Side-chain changes in a nanobody against a bacterial pyrophosphokinase

The target was 2-amino-4-hydroxy-6-hydroxymethyldihydropteridine pyrophosphokinase, an enzyme of folate biosynthesis, from an unclassified member of the Bacteroidota.

Target sequence: MKKYYLLLGSNIGNSINVINKCIEEIENNVGVILNRSSFYISEPWGFSSNNMFYNIAIEIASLLKPEDLLEYIKNIELANGRIKNETQWSDRIIDIDILFIDNMIINTPNLTVPHKLLHKRMFVLKPLSQIAGELIHPIFNQNINSLLKECDDKSNVKKLITPNI

The binder was a nanobody (VHH), with this starting sequence: DVQLQASGGGSVQAGGSLRLSCVASQNITDDNAMGWYRQVPGSQRERVALILGSELYYAGSVEGRFTISRDNAKNSIYLQMNNLKPEDSAVYYCRALIRGPYWGQGTQVTVSS

Predicted complex (target, then binder):
Amino acid sequence: MKKYYLLLGSNIGNSINVINKCIEEIENNVGVILNRSSFYISEPWGFSSNNMFYNIAIEIASLLKPEDLLEYIKNIELANGRIKNETQWSDRIIDIDILFIDNMIINTPNLTVPHKLLHKRMFVLKPLSQIAGELIHPIFNQNINSLLKECDDKSNVKKLITPNI
Amino acid sequence: DVQLQASGGGSVQAGGSLRLSCVASQNITDDNAMGWYRQVPGSQRERVALILGSELYYAGSVEGRFTISRDNAKNSIYLQMNNLKPEDSAVYYCRALIRGPYWGQGTQVTVSS
């Protein structure tokens, strides 16, 4: 059984509902959700509500091998309207990224773990720090809280305050 | 295939206690994630408690009142539910991640005010 740290993101349509649907699919078919962050909101372009970017980080336990989990999350993205050729900054219905798998380092053509850009993006580090602030990045030998303090990304990323469910 | 049989539900007055049991048809170990979920008709199923090795996870609404435990020798997990409230009324399901996810049939818990 491996612990996976995933980032889910959406900036089209009912972003919270789409993300929650994907989390339910992961819980039902892939493994168990151990922890989840609040939703975080960022404004990639002005104050249009249709362009607000929503992110959430989750920690899961799963029996799937990394390659099989990657294939599963790609299928979730396709089923919920992800277009494979979109850039990370383009509009998207759902995007699911693998951030960490335990303390593993993986460098294959299809999978890079830890995620290549996680330490450079505030919309990754803020939600991740909420659930895994003490997690050690195996390449930098620093925890997520330390990486968050050093991050040069000036993006305004705000925690969405919702009642606990 | 793994079969999970949940039992121990029933009716109690508010403030009362119940103990749920879930028996697996296959050997369980500390490496198997196991938990209790509950569902009220018309609502989504909610996770109440999870056990994985020494790690225990509880929904905020039940923390301090409910205790999950495991007895691998009996292929069982338990949910001790104390200080029960009317909002705890639901069908309770056990779930296990052994070679894949498996669900029990559920047991009804009803708490009267």
């Amino acid at each position: 059984m491996k612990k996976y740290y995933l980032l889910l993101g959406s900036n089209i349509g009912n972003s919270i509902n789409v993300i929650n649907k994907c989390i339910e699919e992961i819980e039902n078919n892939v493994g168990v959700i151990l922890n989840r962050s609040s939703f975080y909101i960022s404004e990639p372009w002005g104050f249009s509500s249709n362009n607000m970017f929503y992110n959430i980080a989750i920690e899961i336990a799963s029996l799937l091998k990394p390659e099989d989990l990657l294939e599963y999350i790609k299928n979730i993205e396709l089923a919920n309207g992800r277009i494979k050729n979109e850039t990370q900054w383009s509009d998207r219905i759902i995007d699911i990224d693998i951030l960490f798998i335990d303390n593993m380092i993986i460098n294959t053509p299809n999978l890079t773990v830890p995620h290549k850009l996680l330490h450079k993006r505030m919309f990754v580090l803020k939600p991740l720090s909420q659930i895994a602030g003490e997690l050690i990045h195996p390449i930098f030998n620093q925890n997520i809280n330390s990486l968050l303090k050093e991050c040069d990304d000036k993006s305004n990323v705000k925690k969405l305050i919702t009642p606990n469910i | 295939d793994v079969q999970l049989q949940a039992s121990g539900g029933g009716s109690v007055q508010a403030g009362g206690s119940l103990r749920l049991s879930c028996v697996a048809s296959q050997n369980i170990t500390d490496d198997n994630a196991m938990g209790w979920y509950r569902q009220v008709p018309g609502s989504q199923r909610e996770r109440v408690a999870l056990i994985l090795g020494s790690e225990l996870y509880y929904a905020g609404s039940v923390e301090g009142r409910f205790t999950i435990s495991r007895d691998n020798a009996k292929n069982s997990i338990y949910l001790q539910m104390n200080n029960l409230k009317p909002e705890d009324s639901a069908v309770y399901y056990c779930r296990a991640l052994i070679r894949g996810p498996y669900w029990g049939q559920g047991t009804q818990v009803t708490v009267s005010s």

The site on the target comprised a helical stretch (Glu24 and Glu27 to Val30), strand residues (Lys3, Val32 to Leu34, and Ala61) and loop residues (Met1, Gly31 and Leu63). Numbering ran sequentially along each chain and followed no antibody convention. Nothing was measured experimentally; all structures and binding effects were computational predictions.

In the starting model, the binder's framework residues Tyr37 and Arg47 formed hydrogen bonds to target Glu27 and the backbone of target Ile33, respectively. Among the binder's complementarity-determining regions (CDRs), Ala33 of CDR1 and Leu50 of CDR2 lay against target Val32. Also in CDR2, Tyr57 rested on target Leu34 and Glu55 paired with target Lys3. In CDR3, Arg95 engaged target Glu27 and Gly31, Leu97 covered target Met1, Gly31 and Leu63, and Pro101 met target Asn28 and Asn29. Each mutant was made from, and compared with, the best design so far, called the working design.

1. The first mutant combined Leu52 to Phe and Glu55 to Lys in CDR2 with Arg99 to Thr in CDR3, and computed binding went up. Leu52 had only grazed target Leu34 and Ala61, whereas the larger phenylalanine settled against both and reached target Met1. Lys55 gave up the salt bridge to target Lys3, and position 99 remained in marginal contact with target Leu63. Binder Arg95 gained packing against target Asn28, while binder Ala33 lost its contact with target Val32. This comparison could not assign credit to any single change, and all three entered the working design.

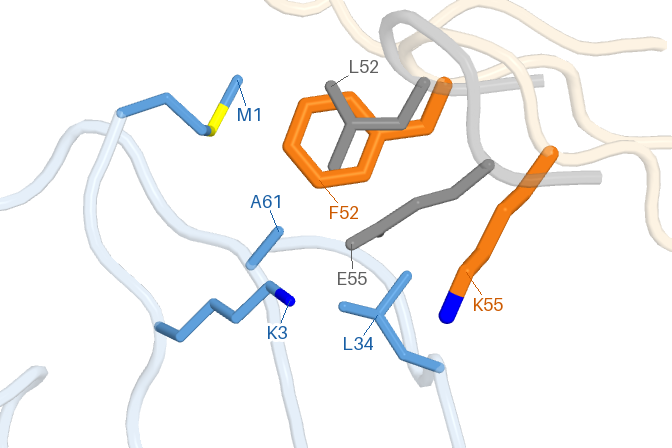
Leu52 to Phe and Glu55 to Lys, with old side chains in gray, new ones in orange, and target Met1, Lys3, Leu34 and Ala61 in blue. The close-ups each come from a single predicted structure, whose polar contacts are dashed; the text counts only contacts that most of the models share.

2. Changing Leu97 to Val in CDR3 was predicted to weaken binding greatly. Leucine had spanned a largely nonpolar patch of target Met1, Gly31, Val32 and Leu63, but the valine mutant could not be placed reliably on the target. Valine is shorter and branches next to the backbone, so it probably could not cover the same surface. Leu97 was kept.

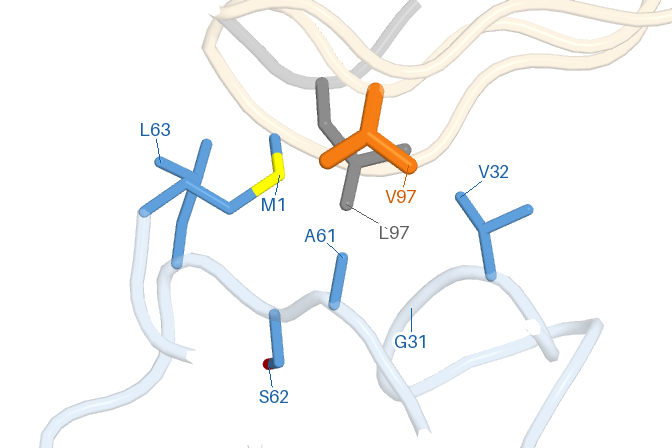
Leu97 to Val, beside target Met1, Gly31, Val32, Ala61, Ser62 and Leu63.

3. Reverting Phe52 to Leu in CDR2 left computed binding about the same. Leucine retained the contact with target Leu34 but lost those with Met1 and Ala61, and binder Arg95 no longer lay against target Asn28. The ring's extra contacts therefore seemed to count for little and were unlikely to explain the first mutant's gain. The working design retained Phe52.

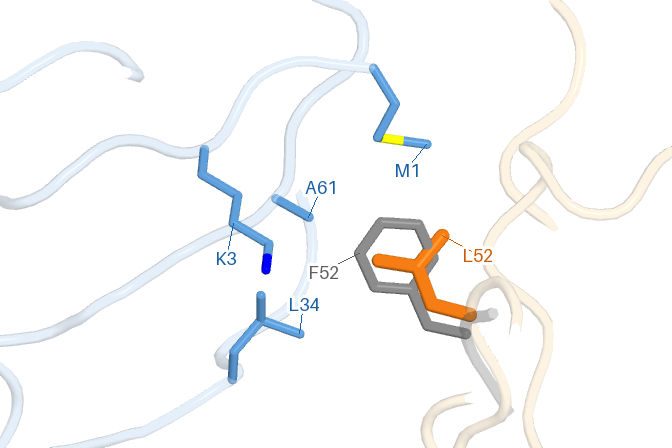
Phe52 to Leu, with target Met1, Lys3, Leu34 and Ala61.

4. With Arg95 to Asn in CDR3, computed binding went down sharply. Arginine had donated hydrogen bonds to the backbone of target Glu27, Asn28 and Gly31, whereas the much shorter asparagine merely brushed target Val32. The nanobody shifted: its Tyr37 and Arg47 released target Glu27, and its Phe52 left target Ala61. New contacts from binder Ala33, Gln44 and Arg45 to target Val32, Asn20 and Glu27, respectively, did not compensate. Carbonyl oxygens exposed at the end of a helix suit a long, positively charged donor, which suggested that Arg95 anchored the pose. The change was discarded.

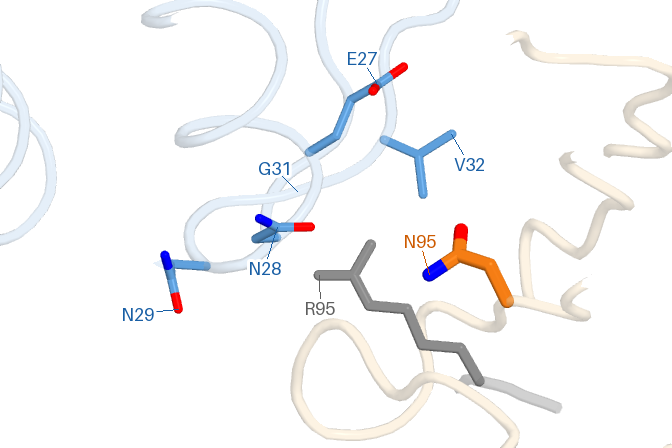
Arg95 to Asn, near target Glu27, Asn28, Asn29, Gly31 and Val32.

5. The reversion of Lys55 to Glu in CDR2 underperformed in silico by a wide margin. Lysine had made no lasting contact, and glutamate restored the salt bridge to target Lys3, but it also came close to the negative charge of target Glu59. Binder Arg47 exchanged its salt bridge with target Glu27 for a hydrogen bond to the backbone of target Leu34. Binder Arg95 lost its hold on target Asn28, while binder Phe52 gained contact with target Lys3. Repulsion and the disturbed arginine contacts plausibly outweighed the recovered ion pair. Lys55 stayed, now the likeliest source of the first mutant's advantage.

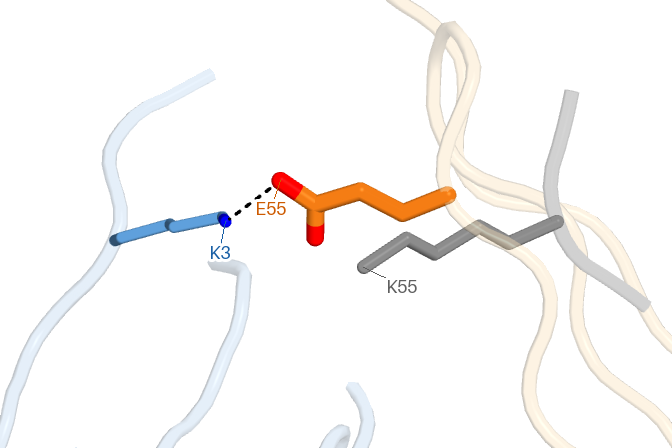
Lys55 to Glu, shown with target Lys3.

6. Arg95 to Trp in CDR3 was predicted to weaken binding severely. No dependable bound arrangement emerged to replace the one in which arginine held the backbone of target Glu27, Asn28 and Gly31. Tryptophan is large, but it is rigid, uncharged and a more limited hydrogen-bond donor, so bulk apparently could not substitute for arginine's chemistry. Arg95 remained.

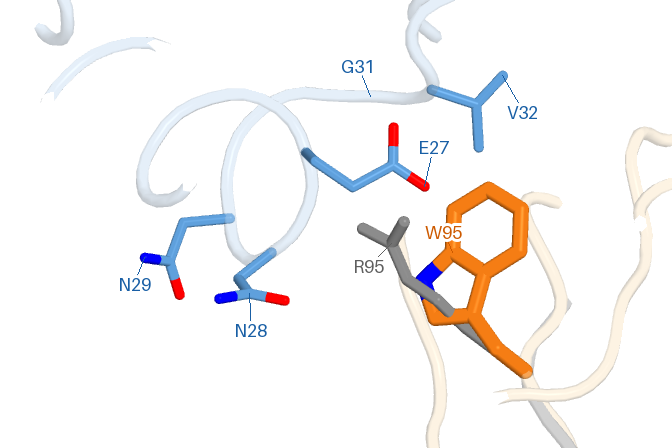
Arg95 to Trp, laid onto the earlier design's pose, with target Glu27, Asn28, Asn29, Gly31 and Val32.

7. When Leu97 was changed to Ile in CDR3, computed binding went down. Isoleucine still touched target Met1, Val32 and Leu63 but lost Gly31, and binder Arg95 also lost its hydrogen bond to that glycine. Added contacts from binder Ala33 to target Met1 and Val32 did not make up the difference. Because leucine and isoleucine are isomers, the result pointed to shape: as with valine, branching next to the backbone seemed to fit this patch poorly. The working design kept leucine.

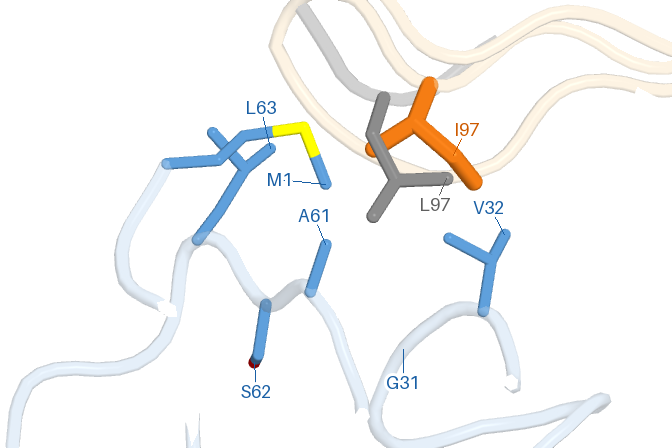
Leu97 to Ile, with target Met1, Gly31, Val32, Ala61, Ser62 and Leu63.

8. A mutant carrying Leu50 to Ile in CDR2, together with Arg95 to Trp and Gly100 to Asn in CDR3, greatly underperformed in silico. Previously, Leu50 had rested on target Val32, Arg95 had gripped the end of the target helix, and Gly100 had skimmed target Leu63. The mutant's placement was too uncertain for new contacts to be read. Trp95 had been very damaging alone and could account for the result, leaving the other two changes unjudged. None was adopted.

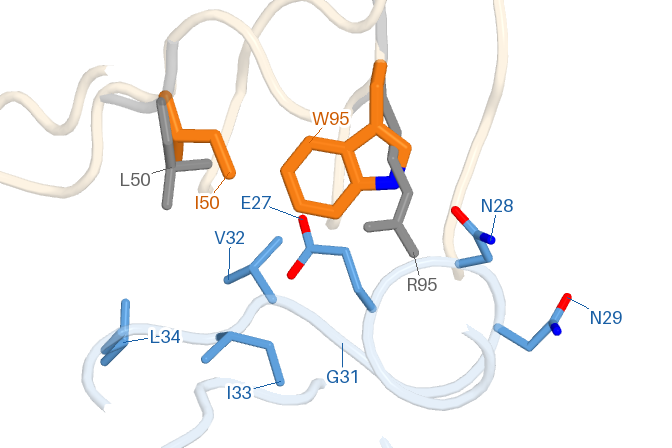
Arg95 to Trp and Leu50 to Ile, laid onto the earlier design's pose, with target Glu27 to Asn29 and Gly31 to Leu34.

9. Met34 to Leu in the binder's CDR1 made no appreciable difference to computed binding. Neither side chain touched the target consistently, although neighboring binder Ala33 regained its contact with target Val32. This was consistent with a conservative nonpolar exchange outside the contact surface, and Met34 was retained.

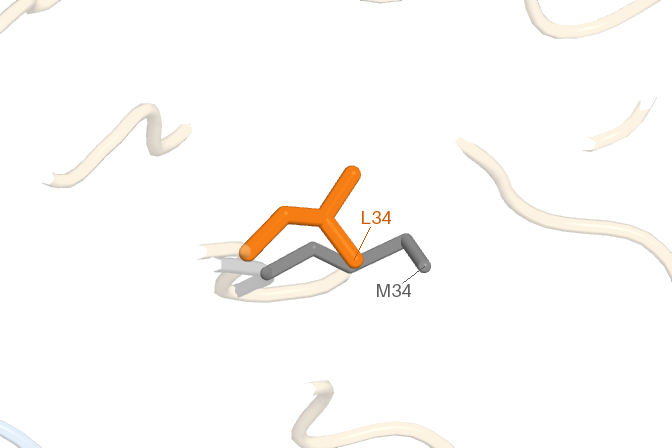
Met34 to Leu in the binder, with no target residue close enough to be drawn.

10. Gly53 to Glu in CDR2 was predicted to strengthen binding. Glycine had made no persistent contact, whereas glutamate formed a salt bridge with target Lys3; binder Arg95 meanwhile lost its packing against target Asn28. Unlike glutamate at position 55, Glu53 reached the lysine with no evident close approach to target Glu59, suggesting that placement decided whether a negative charge helped. Glu53 joined the working design.

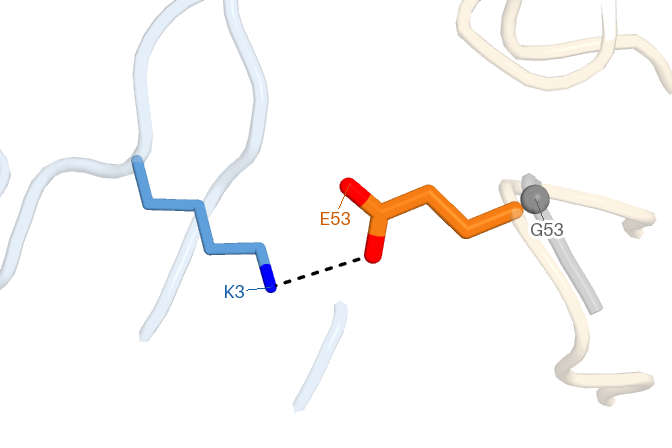
Gly53 to Glu, shown with target Lys3.

11. The Pro101 to Ile mutant, altered in CDR3, outperformed the working design in silico. By this stage proline made only a glancing contact with target Leu63, whereas isoleucine lay against target Asn29 and Val30. Its projecting nonpolar side chain probably covered the end of the helix more fully, although releasing proline's backbone constraint may also have helped. Ile101 was carried forward.

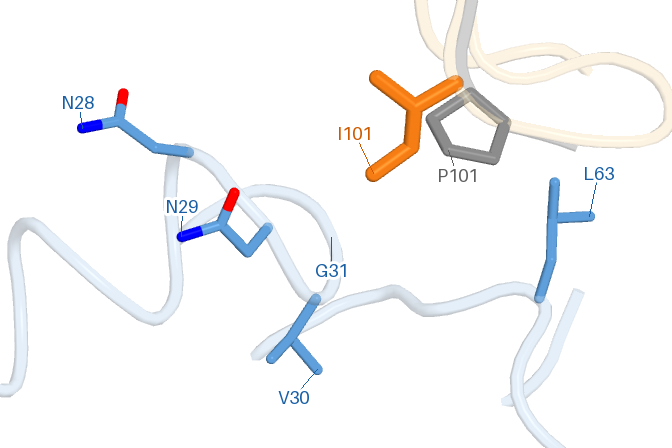
Pro101 to Ile, beside target Asn28, Asn29, Val30, Gly31 and Leu63.

12. Ala33 to Leu in CDR1 was combined with Leu50 to Tyr and Tyr57 to Phe in CDR2, and computed binding went down steeply. Ala33 and Leu50 had both met target Val32, and Tyr57 had lain on target Leu34, but the mutant gave no trustworthy model of the complex. Enlarging two side chains that faced the same valine may have crowded it, though loss of the Tyr57 hydroxyl could not be excluded as a cause. All three changes were dropped.

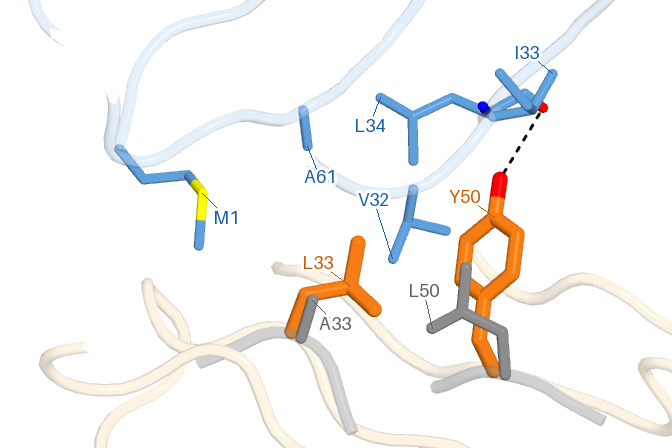
Leu50 to Tyr and Ala33 to Leu, with target Met1, Val32, Ile33, Leu34 and Ala61.

13. Phe52 to Leu in CDR2, now made alongside Glu53 and Ile101, again left computed binding essentially level. Phenylalanine had contacted target Met1, Lys3, Leu34 and Ala61, of which leucine kept only Leu34. Binder Glu53 also lost its salt bridge, and binder Lys55 came near the similarly charged target Lys3. The contacts did not explain why these losses cost so little. Phe52 stayed in place.

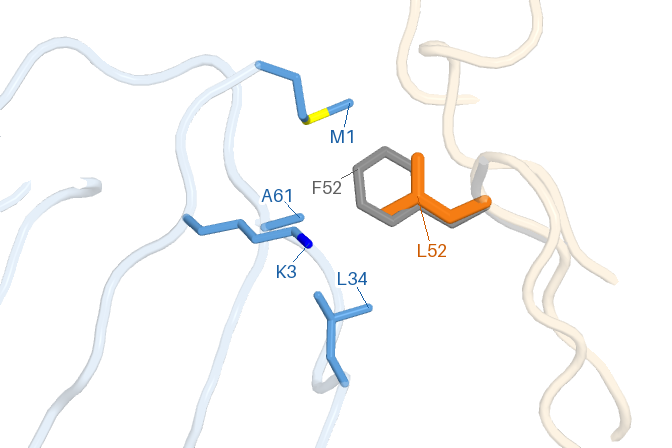
Phe52 to Leu, beside target Met1, Lys3, Leu34 and Ala61.

14. Asp31 to Val in CDR1 performed about as well as the working design in silico. Aspartate had faintly touched target Met1, and valine found no regular partner. Binder Phe52 lost target Met1, binder Leu97 lost target Val32, and the salt bridge from binder Glu53 to target Lys3 disappeared. That bridge had now been lost twice without a clear penalty, so it might not have been the whole reason Glu53 helped. Asp31 was kept.

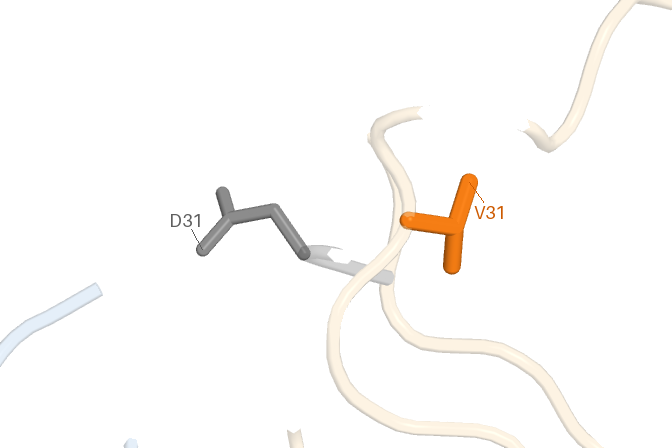
Asp31 to Val, with the old binder laid onto the new pose and no target residue near enough to be drawn.

15. On changing Arg95 to Met in CDR3, computed binding went far down. Arginine had paired with the charge of target Glu27 and bonded to the backbone of Glu27, Asn28 and Gly31, but the mutant could not be positioned with any certainty. Methionine is long and flexible, yet has neither a charge nor a side-chain hydrogen-bond donor. Together with asparagine and tryptophan, it suggested that this position needed reach, charge and hydrogen bonding in combination. The change was rejected.

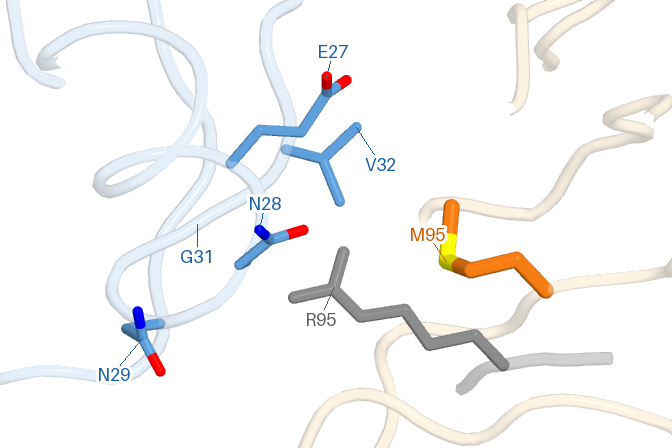
Arg95 to Met, near target Glu27, Asn28, Asn29, Gly31 and Val32.

16. Leu56 to Thr in CDR2 was predicted to leave binding much as it was. Neither residue engaged the target in a sustained way, which probably explained why a smaller, more polar side chain was tolerated. The working design kept Leu56.

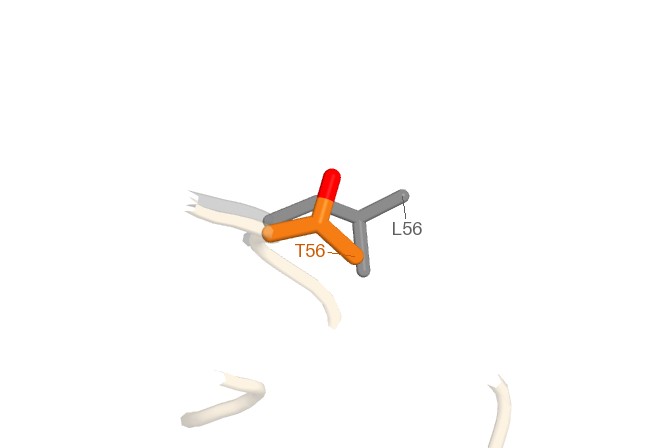
Leu56 to Thr, with no target residue close enough to be shown.

The best design overall was mutant 11, whose predicted binding was far stronger than that of the starting nanobody. It carried Leu52 to Phe, Gly53 to Glu, Glu55 to Lys, Arg99 to Thr and Pro101 to Ile, and its interface was modelled with confidence.

Final sequence: DVQLQASGGGSVQAGGSLRLSCVASQNITDDNAMGWYRQVPGSQRERVALIFESKLYYAGSVEGRFTISRDNAKNSIYLQMNNLKPEDSAVYYCRALITGIYWGQGTQVTVSS

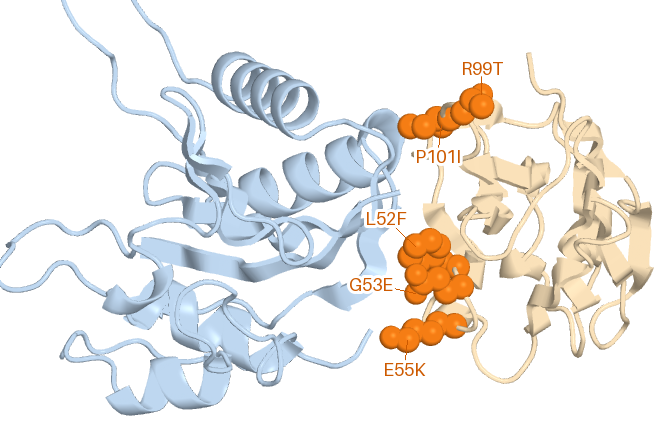
The whole final complex, with the target in pale blue, the binder in pale orange and the side chains that differ from the start as orange spheres.

Against this target, the predictions favored a binder anchored by Arg95 and Leu97. Arginine suited the charge of target Glu27 and the backbone at the end of the helix, with binder Tyr37 and Arg47 also engaging that glutamate. Leucine suited the adjacent patch of target Met1, Gly31, Val32 and Leu63, and isoleucine at binder position 101 usefully extended the packing to target Asn29 and Val30. In CDR2, the predictions favored glutamate at 53, within reach of target Lys3, and lysine over glutamate at 55, while position 52 accepted either phenylalanine or leucine against target Leu34. They disfavored uncharged replacements for binder Arg95, valine or isoleucine at 97, and a negative charge at 55 near target Glu59. More tentatively, because the changes were made only in combination, they argued against enlarging binder Ala33 and Leu50 together around target Val32.